# A minibinder against a DinB-like domain-containing protein

The starting design is a 69-residue minibinder that lays its second helix across a largely helical face of the target, a DinB-like domain-containing protein. All structures and outcomes here are computed predictions, and none has been confirmed by experiment.

Target: MKPLLFLLLFSLPFQASAQTPTKTAPTLRSILLHQLQTTHNQEEWFVPANVAVAGLTAEQAKWTDGKGNHSVGQLATHLVFWDTRNLEKFEGKPLAKFSSNNDETFNAFDAKQWATTVRQLDEVLTAWEKAVESADEKKLEAWAPTIANISTHNAYHIGQIIYVRKEQGSWNPANGVR

Starting design: SMSEEARELLAQAQRLYRKMQRDAAENGDGYFSQQDQDDLVDIMLQLDVALAEDAEEDGGVITAAELLR

Predicted starting complex, target first:
Amino acid sequence: MKPLLFLLLFSLPFQASAQTPTKTAPTLRSILLHQLQTTHNQEEWFVPANVAVAGLTAEQAKWTDGKGNHSVGQLATHLVFWDTRNLEKFEGKPLAKFSSNNDETFNAFDAKQWATTVRQLDEVLTAWEKAVESADEKKLEAWAPTIANISTHNAYHIGQIIYVRKEQGSWNPANGVR
Amino acid sequence: SMSEEARELLAQAQRLYRKMQRDAAENGDGYFSQQDQDDLVDIMLQLDVALAEDAEEDGGVITAAELLR
């Protein structure tokens, strides 16, 4: 009676015969897509674009600190410009004329168009995600470092957006960054 | 091979980066101005895009950062 229980303890269920499902390995596509998503609308450990611009009025978007730094509106307009132009290049589409003056990409901001700018930012980041999801592997490999840096550029300016909102008093720290 | 667009962007990045390093050294604070840093980020991204387009044609992959080093 009691010796049988002793033998069953040798074969504890924790032995290697039981396996848990393993996580699917990341691909180049999944890594690049995830980076775009976390800068767009998928919250993780930093603030995405949609959260960064949410609840901001046109008057708040045009505010500057008077020290030569950009407004939230200028930063968002600049992101819309570059994300759009770079997506057009990725897709082989015709490009609008551009003067090569980067200051124009910030100064194109129009406070009367703030709601449109917010919508355009959401739309272009959505379009980038779809483009990465559907691209063939050879194109994705050729562009992989650049797509990674497009996401880095998004995060870079989103960080500035949050800082401007903290300076003007329009940032709720419950949205992520104290 | 690098396109003419990529060569022009690389030259712009090199000039700006050398200016930024000179200004940081001369000012004695070691910091870049925010405007120059933003301009460099944007030129480097433009160069990355031009190099990605070249890589589609030629099959080589090199980054703007690698060229600037």

Early in that helix, the binder's Gln34, Asp38, Asp39 and Asp42 form hydrogen bonds with the target. Further along, its Leu45, Val49 and Ala52 provide nonpolar packing, and its Glu56 pairs with the target's Lys139. Each variant is built on the template, the best design so far, and compared with it.

## The second helix and the tail

What does Q34M+L45F+E56M do? The binder's Gln34 hydrogen-bonds to the target's Tyr156, Leu45 rests against target Asn149, Ile150 and His153, and Glu56 engages target Lys139 and Trp143.

Prediction: The variant scores far below the template and cannot be placed reliably on the target. Phenylalanine may be too bulky here, and the methionines give up polar bonding, but these effects cannot be separated.

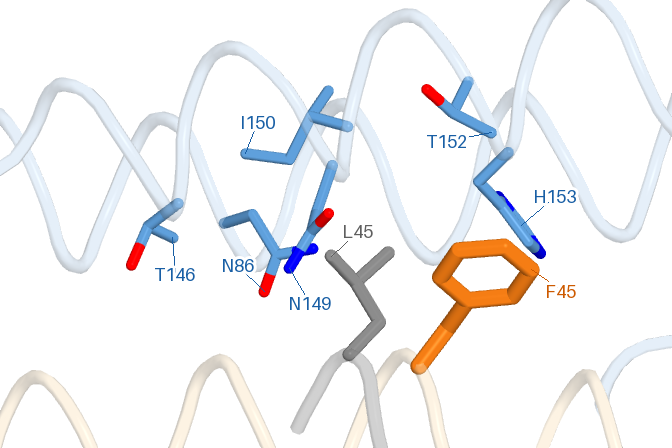
L45F is shown near target Asn149, Ile150 and His153, with the old side chain gray, the new one orange and target residues blue. Here and below, any dashes link polar atoms that lie close in one sampled model; the description keeps to bonds found in a majority of the models.

How does the binder respond to A52V+V61I? Its Ala52 lies against the target's Trp143, and Val61, in the tail, against target Pro145.

Prediction: It scores below the template. Val52 reaches target Thr146 as well as Trp143, while Ile61 moves to target Ala142. The binder's Asp48 and Val49 lose their contacts with target Thr146, suggesting that the added bulk disturbs a close fit.

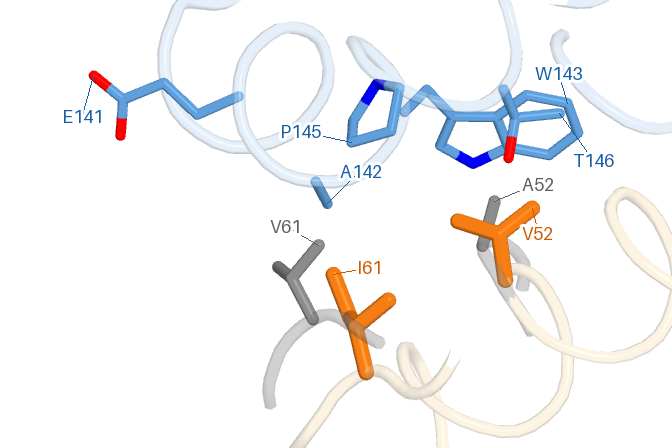
A52V+V61I is shown with target Ala142, Trp143, Pro145 and Thr146.

What comes of Q37E+V41F+G60K? The binder's Val41 packs against the target's Tyr156, which Gln37 only grazes, and Gly60 makes no lasting contact.

Prediction: This variant scores above the template and takes its place. Phe41 spreads across target Thr152, His153 and Tyr156, whereas Glu37 and Lys60 gain no contacts. A broad ring meeting the target's aromatic side chains is a plausible reason, although the replacement is not tested alone.

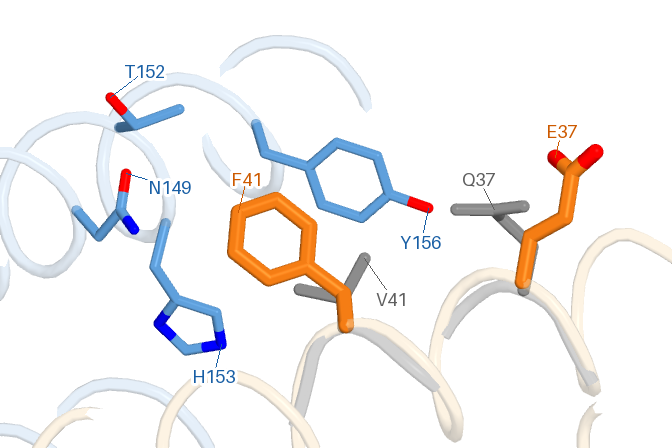
Q37E+V41F is shown beside target Asn149, Thr152, His153 and Tyr156.

What happens with Q35R+L68F? The binder's Gln35 brushes the target's Gly68, His70 and Asp103, while Leu68 has no steady partner on the target.

Prediction: The pair scores above the template, and both replacements are carried forward. Arg35 leans on target His70 and forms a salt bridge with target Asp103; Phe68 stays out of the interface. A positive charge may suit this spot, where the binder's Asp39 sits near the similarly charged Asp103, though Phe68 could contribute indirectly.

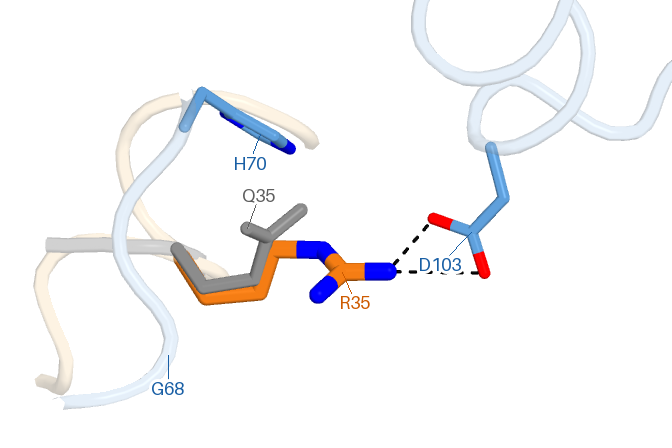
Q35R is shown with target Gly68, His70 and Asp103.

## The central contacts and the charged rim

How does E5L+A55L fare? Glu5, on the binder's first helix, forms a salt bridge with the target's Lys89, and Ala55 touches target Ala142.

Prediction: It scores far below the template, with no dependable bound arrangement. Leucine cannot keep the salt bridge and may be crowded where alanine fits, so either replacement could be responsible.

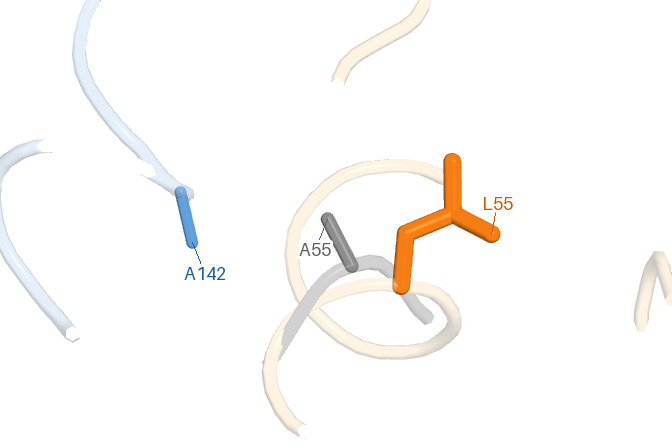
A55L is shown next to target Ala142.

What is the effect of F41W+E56L? The binder's Phe41 covers target Thr152, His153 and Tyr156, while Glu56 pairs with target Lys139 and lies against Trp143.

Prediction: The variant scores far below the template. Trp41 keeps the ring's partners and adds target Asn149. Leu56 touches target Lys139 and Ala142 without a salt bridge, and both it and the binder's Glu53 lose target Trp143. Those losses may outweigh anything the larger ring offers.

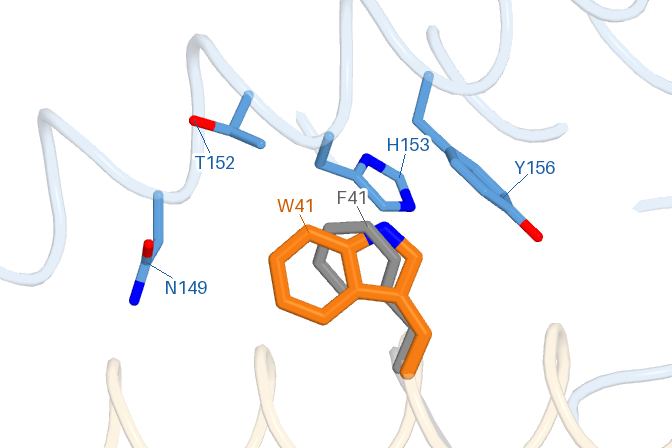
F41W is shown among target Asn149, Thr152, His153 and Tyr156.

What about F41L+E56Y? This again replaces the binder's ring beside target Thr152, His153 and Tyr156, and its glutamate beside target Lys139 and Trp143.

Prediction: This too scores far below the template. Leu41 no longer reaches target Thr152, and Tyr56 lies against target Lys138, Lys139 and Ala142. Every variant that removes the charge at binder position 56 does poorly, which suggests that the salt bridge matters, although each has other replacements.

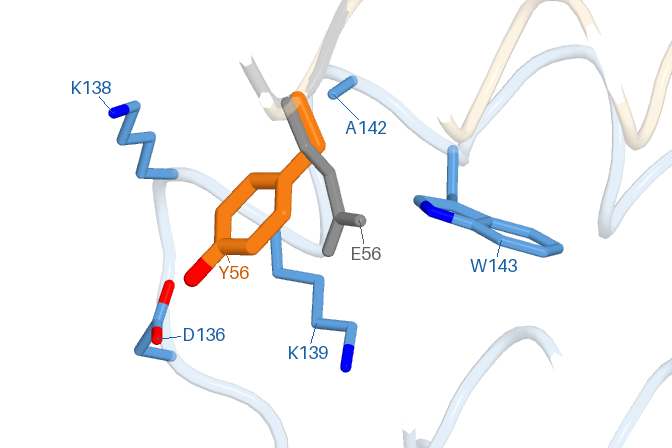
E56Y is shown with target Lys138, Lys139, Ala142 and Trp143.

Where does F41V+K60G+V61S lead? It restores the starting residues in place of the binder's Phe41, which spans target Thr152, His153 and Tyr156, and Lys60, which has no regular contact. Val61 rests on target Pro145.

Prediction: The result scores below the template. Val41 retains only target Tyr156, Ser61 leaves the target, and the binder's Ala55 loses target Ala142. The binder's Asp42 gains packing with target His78 and a hydrogen bond to His157, apparently too little to offset the lost nonpolar contact.

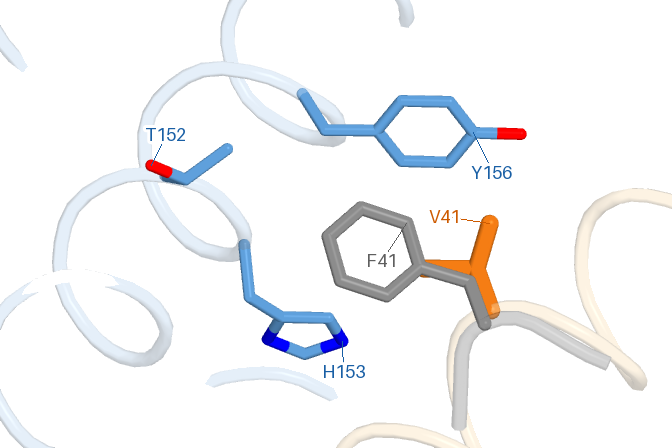
F41V is shown beside target Thr152, His153 and Tyr156.

What follows from Q46V+V49Q+A52Y? The binder's Gln46 lies on target Trp82, Val49 nestles among target Asn86, Lys89, Trp143 and Thr146, and Ala52 meets that same Trp143.

Prediction: The variant scores far below the template, and its position on the target is uncertain. This stretch probably needs compact side chains, which would also fit the earlier result with valine at binder position 52.

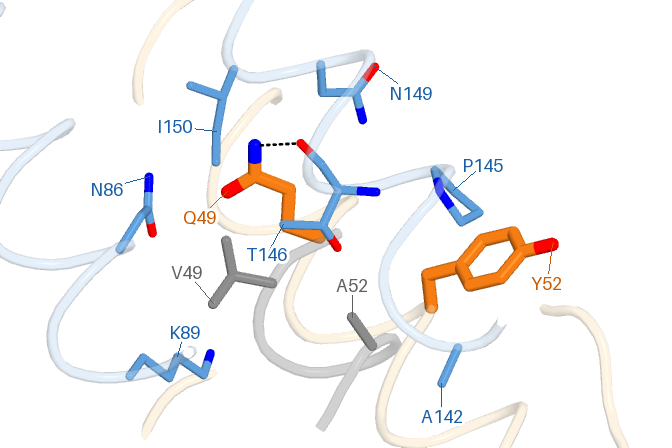
V49Q+A52Y is shown with target Asn86, Lys89, Ala142 and Thr146.

How does D42F+L45K+E53W compare? The binder's Asp42 hydrogen-bonds to target His78, Asn102 and His153, and Leu45 contacts target Asn149, Ile150 and His153. Glu53 pairs with target Lys89 and touches Trp143.

Prediction: It scores far below the template, and no trustworthy complex emerges. Likely costs include breaking a hydrogen-bond network, putting a charge where leucine packs, and removing a salt bridge.

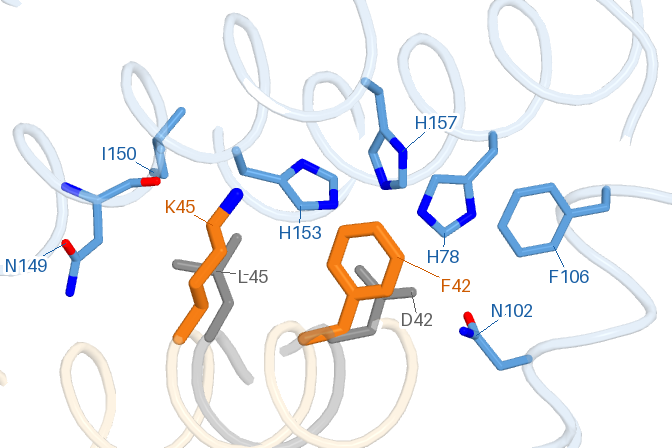
D42F+L45K is laid onto the earlier design's pose, near target His78, Asn102, Ile150 and His153.

## The connecting loop and the helix that follows

What does D29N+Y31L change? Asp29 and Tyr31 sit in the loop between the binder's helices, and neither keeps in contact with the target.

Prediction: The variant scores above the template and becomes the new one. Asn29 and Leu31 make no steady target contact either, so the contacts do not explain the gain. An effect on the loop's shape or the binder's charge is possible.

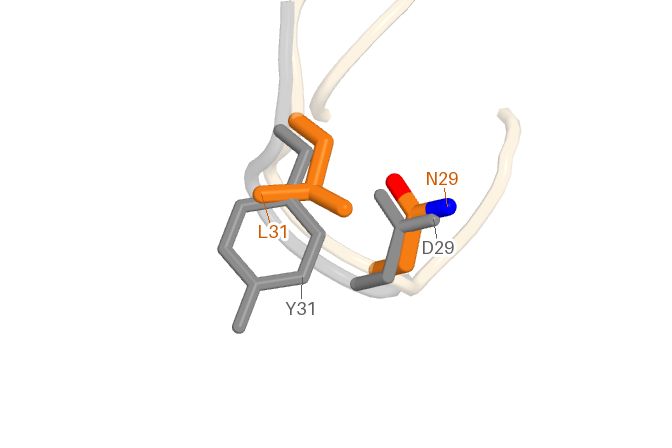
D29N+Y31L is shown, with no target residue close enough to draw.

What results from F41I+E53R? The binder's Phe41 lies across target Thr152, His153 and Tyr156, and Glu53 against target Lys89 and Trp143.

Prediction: Together they score far below the template. Ile41 touches only target Tyr156, against which the binder's Asp38 no longer packs. Arg53 keeps target Trp143 but leaves Lys89. Reduced packing and repulsion between positive charges could both play a part.

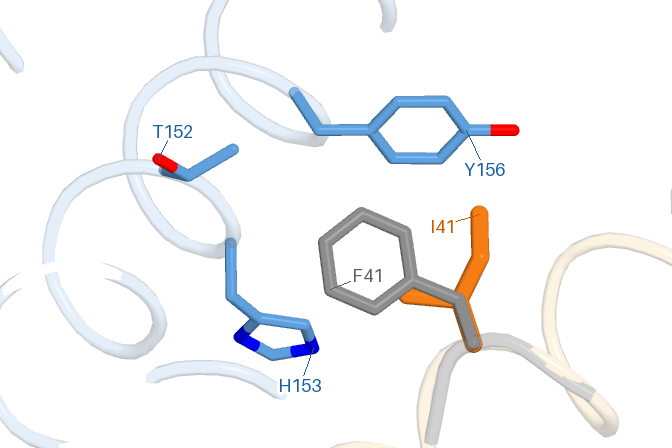
F41I is shown with target Thr152, His153 and Tyr156.

How does E37G+D39Q+Q46N turn out? The binder's Glu37 skims target Tyr156, Asp39 hydrogen-bonds to target Asn102 close to Asp103, and Gln46 rests on target Trp82.

Prediction: It scores far below the template. Gln39 keeps the hydrogen bond and packs against target Asn102, and Asn46 still meets target Trp82. Gly37 has no stable contact, and the binder's Gln34 loses its bond to target Tyr156. These modest changes hardly explain so large a drop; glycine may loosen the helix.

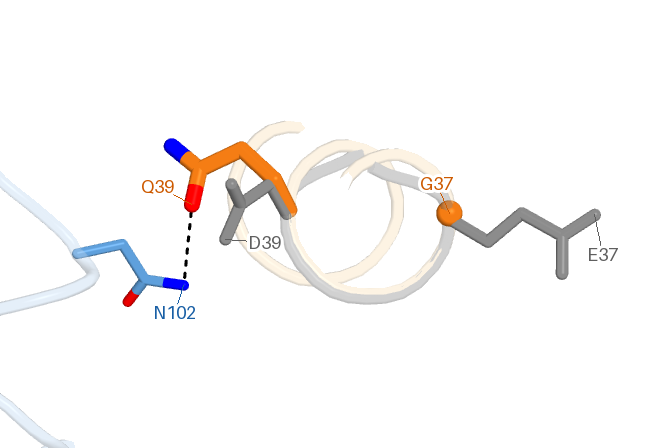
E37G+D39Q is shown with target Asn102.

## The first helix and the C-terminus

Does Q14K+A25K make a difference? Gln14 and Ala25 belong to the binder's first helix and have no sustained target contact.

Prediction: The variant scores about level with the template, which is kept. Neither lysine finds a partner on the target, probably explaining the lack of effect.

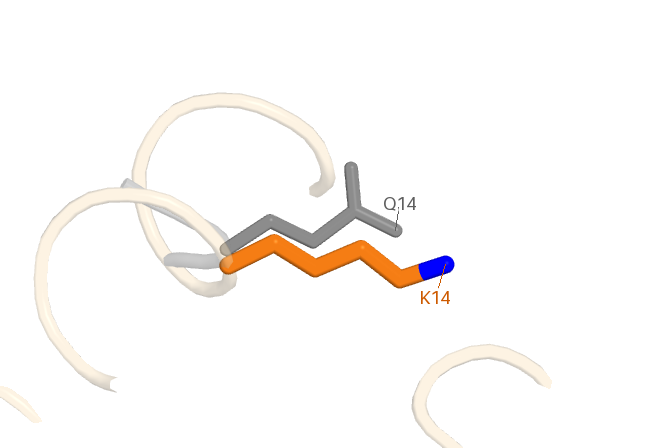
Q14K is shown, with no target residue within drawing distance.

And R7Q+Q21K? The binder's Arg7 and Gln21, also on the first helix, lie outside the interface.

Prediction: It scores much the same, and the template stands. Gln7 and Lys21 also stay clear of the target, so moving a positive charge along this helix seems to matter little.

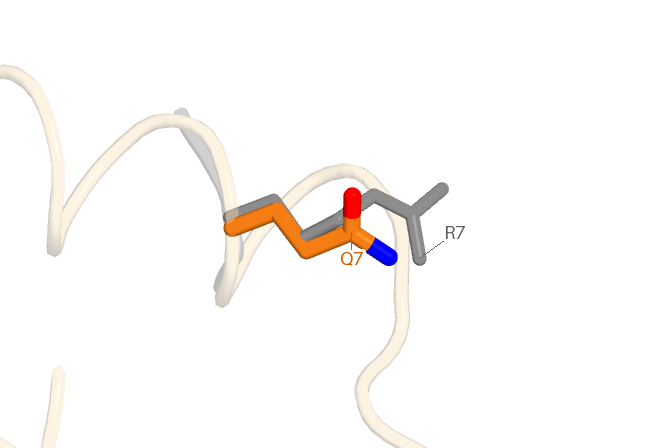
R7Q is shown, with no target residue nearby.

What does R7Q+R69Q bring? Neither Arg7 nor the binder's terminal Arg69 holds a contact with the target.

Prediction: This variant scores roughly even with the template and is not adopted. The glutamines add no steady contacts, and these positive charges appear dispensable for the modelled interface.

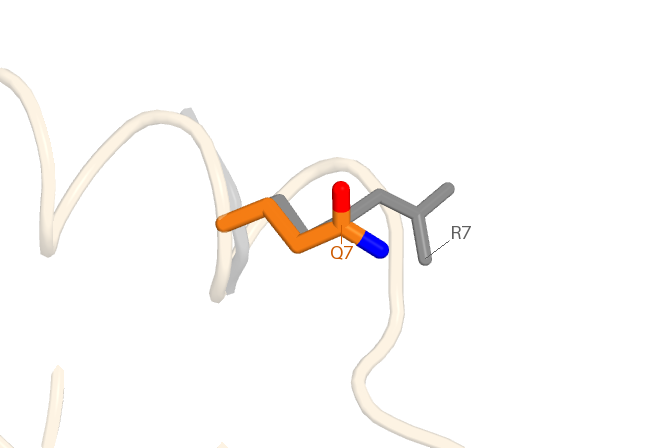
R7Q is shown in this variant, with no target residue near enough to include.

## The whole interface

The best design carries D29N+Y31L+Q35R+Q37E+V41F+G60K+L68F. It scores far above the starting design, and its interface is predicted with confidence. Here the binder's Arg35 still lies against target His70, but hydrogen-bonds to the backbone of target Gly68 instead of pairing with Asp103.

Final design: SMSEEARELLAQAQRLYRKMQRDAAENGNGLFSQRDEDDLFDIMLQLDVALAEDAEEDGKVITAAELFR

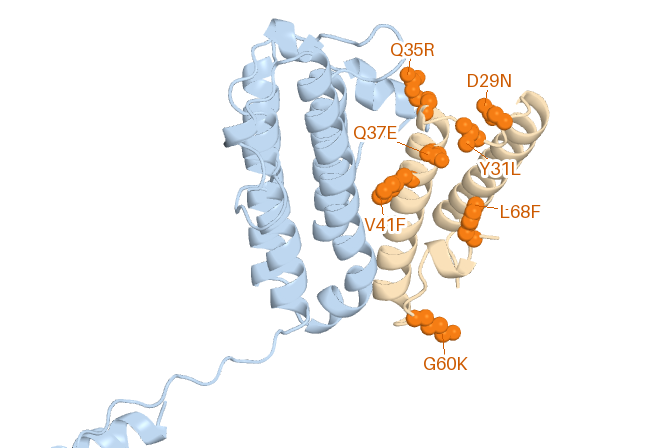
The final complex is shown with the target pale blue, the binder pale orange and the side chains that differ from the start as orange spheres.

The predictions favor a helix with a polar beginning, a closely packed middle and an acidic end. At the beginning, the binder's Gln34, Asp38, Asp39 and Asp42 supply hydrogen bonds to the patch formed by target His78, Asn102, His153, Tyr156 and Gln160, and arginine at binder position 35 reaches the neighbouring target loop. In the middle, the favored designs have Phe41 against target Thr152, His153 and Tyr156, followed by Leu45 and the compact Val49 and Ala52. At the rim, they keep Glu5, Glu53 and Glu56 near target Lys89 and Lys139, and Val61 on target Pro145. They also carry Asn29 and Leu31 in the binder's loop, for reasons the contacts leave open.

Because the replacements come in groups, each single-position preference is an inference. With that caution, the predictions argue against adding bulk at binder positions 45, 49, 52 and 55, exchanging Phe41 for an aliphatic residue or tryptophan, placing glycine in the contact helix, and giving up Asp42 or the glutamates that face the target's lysines.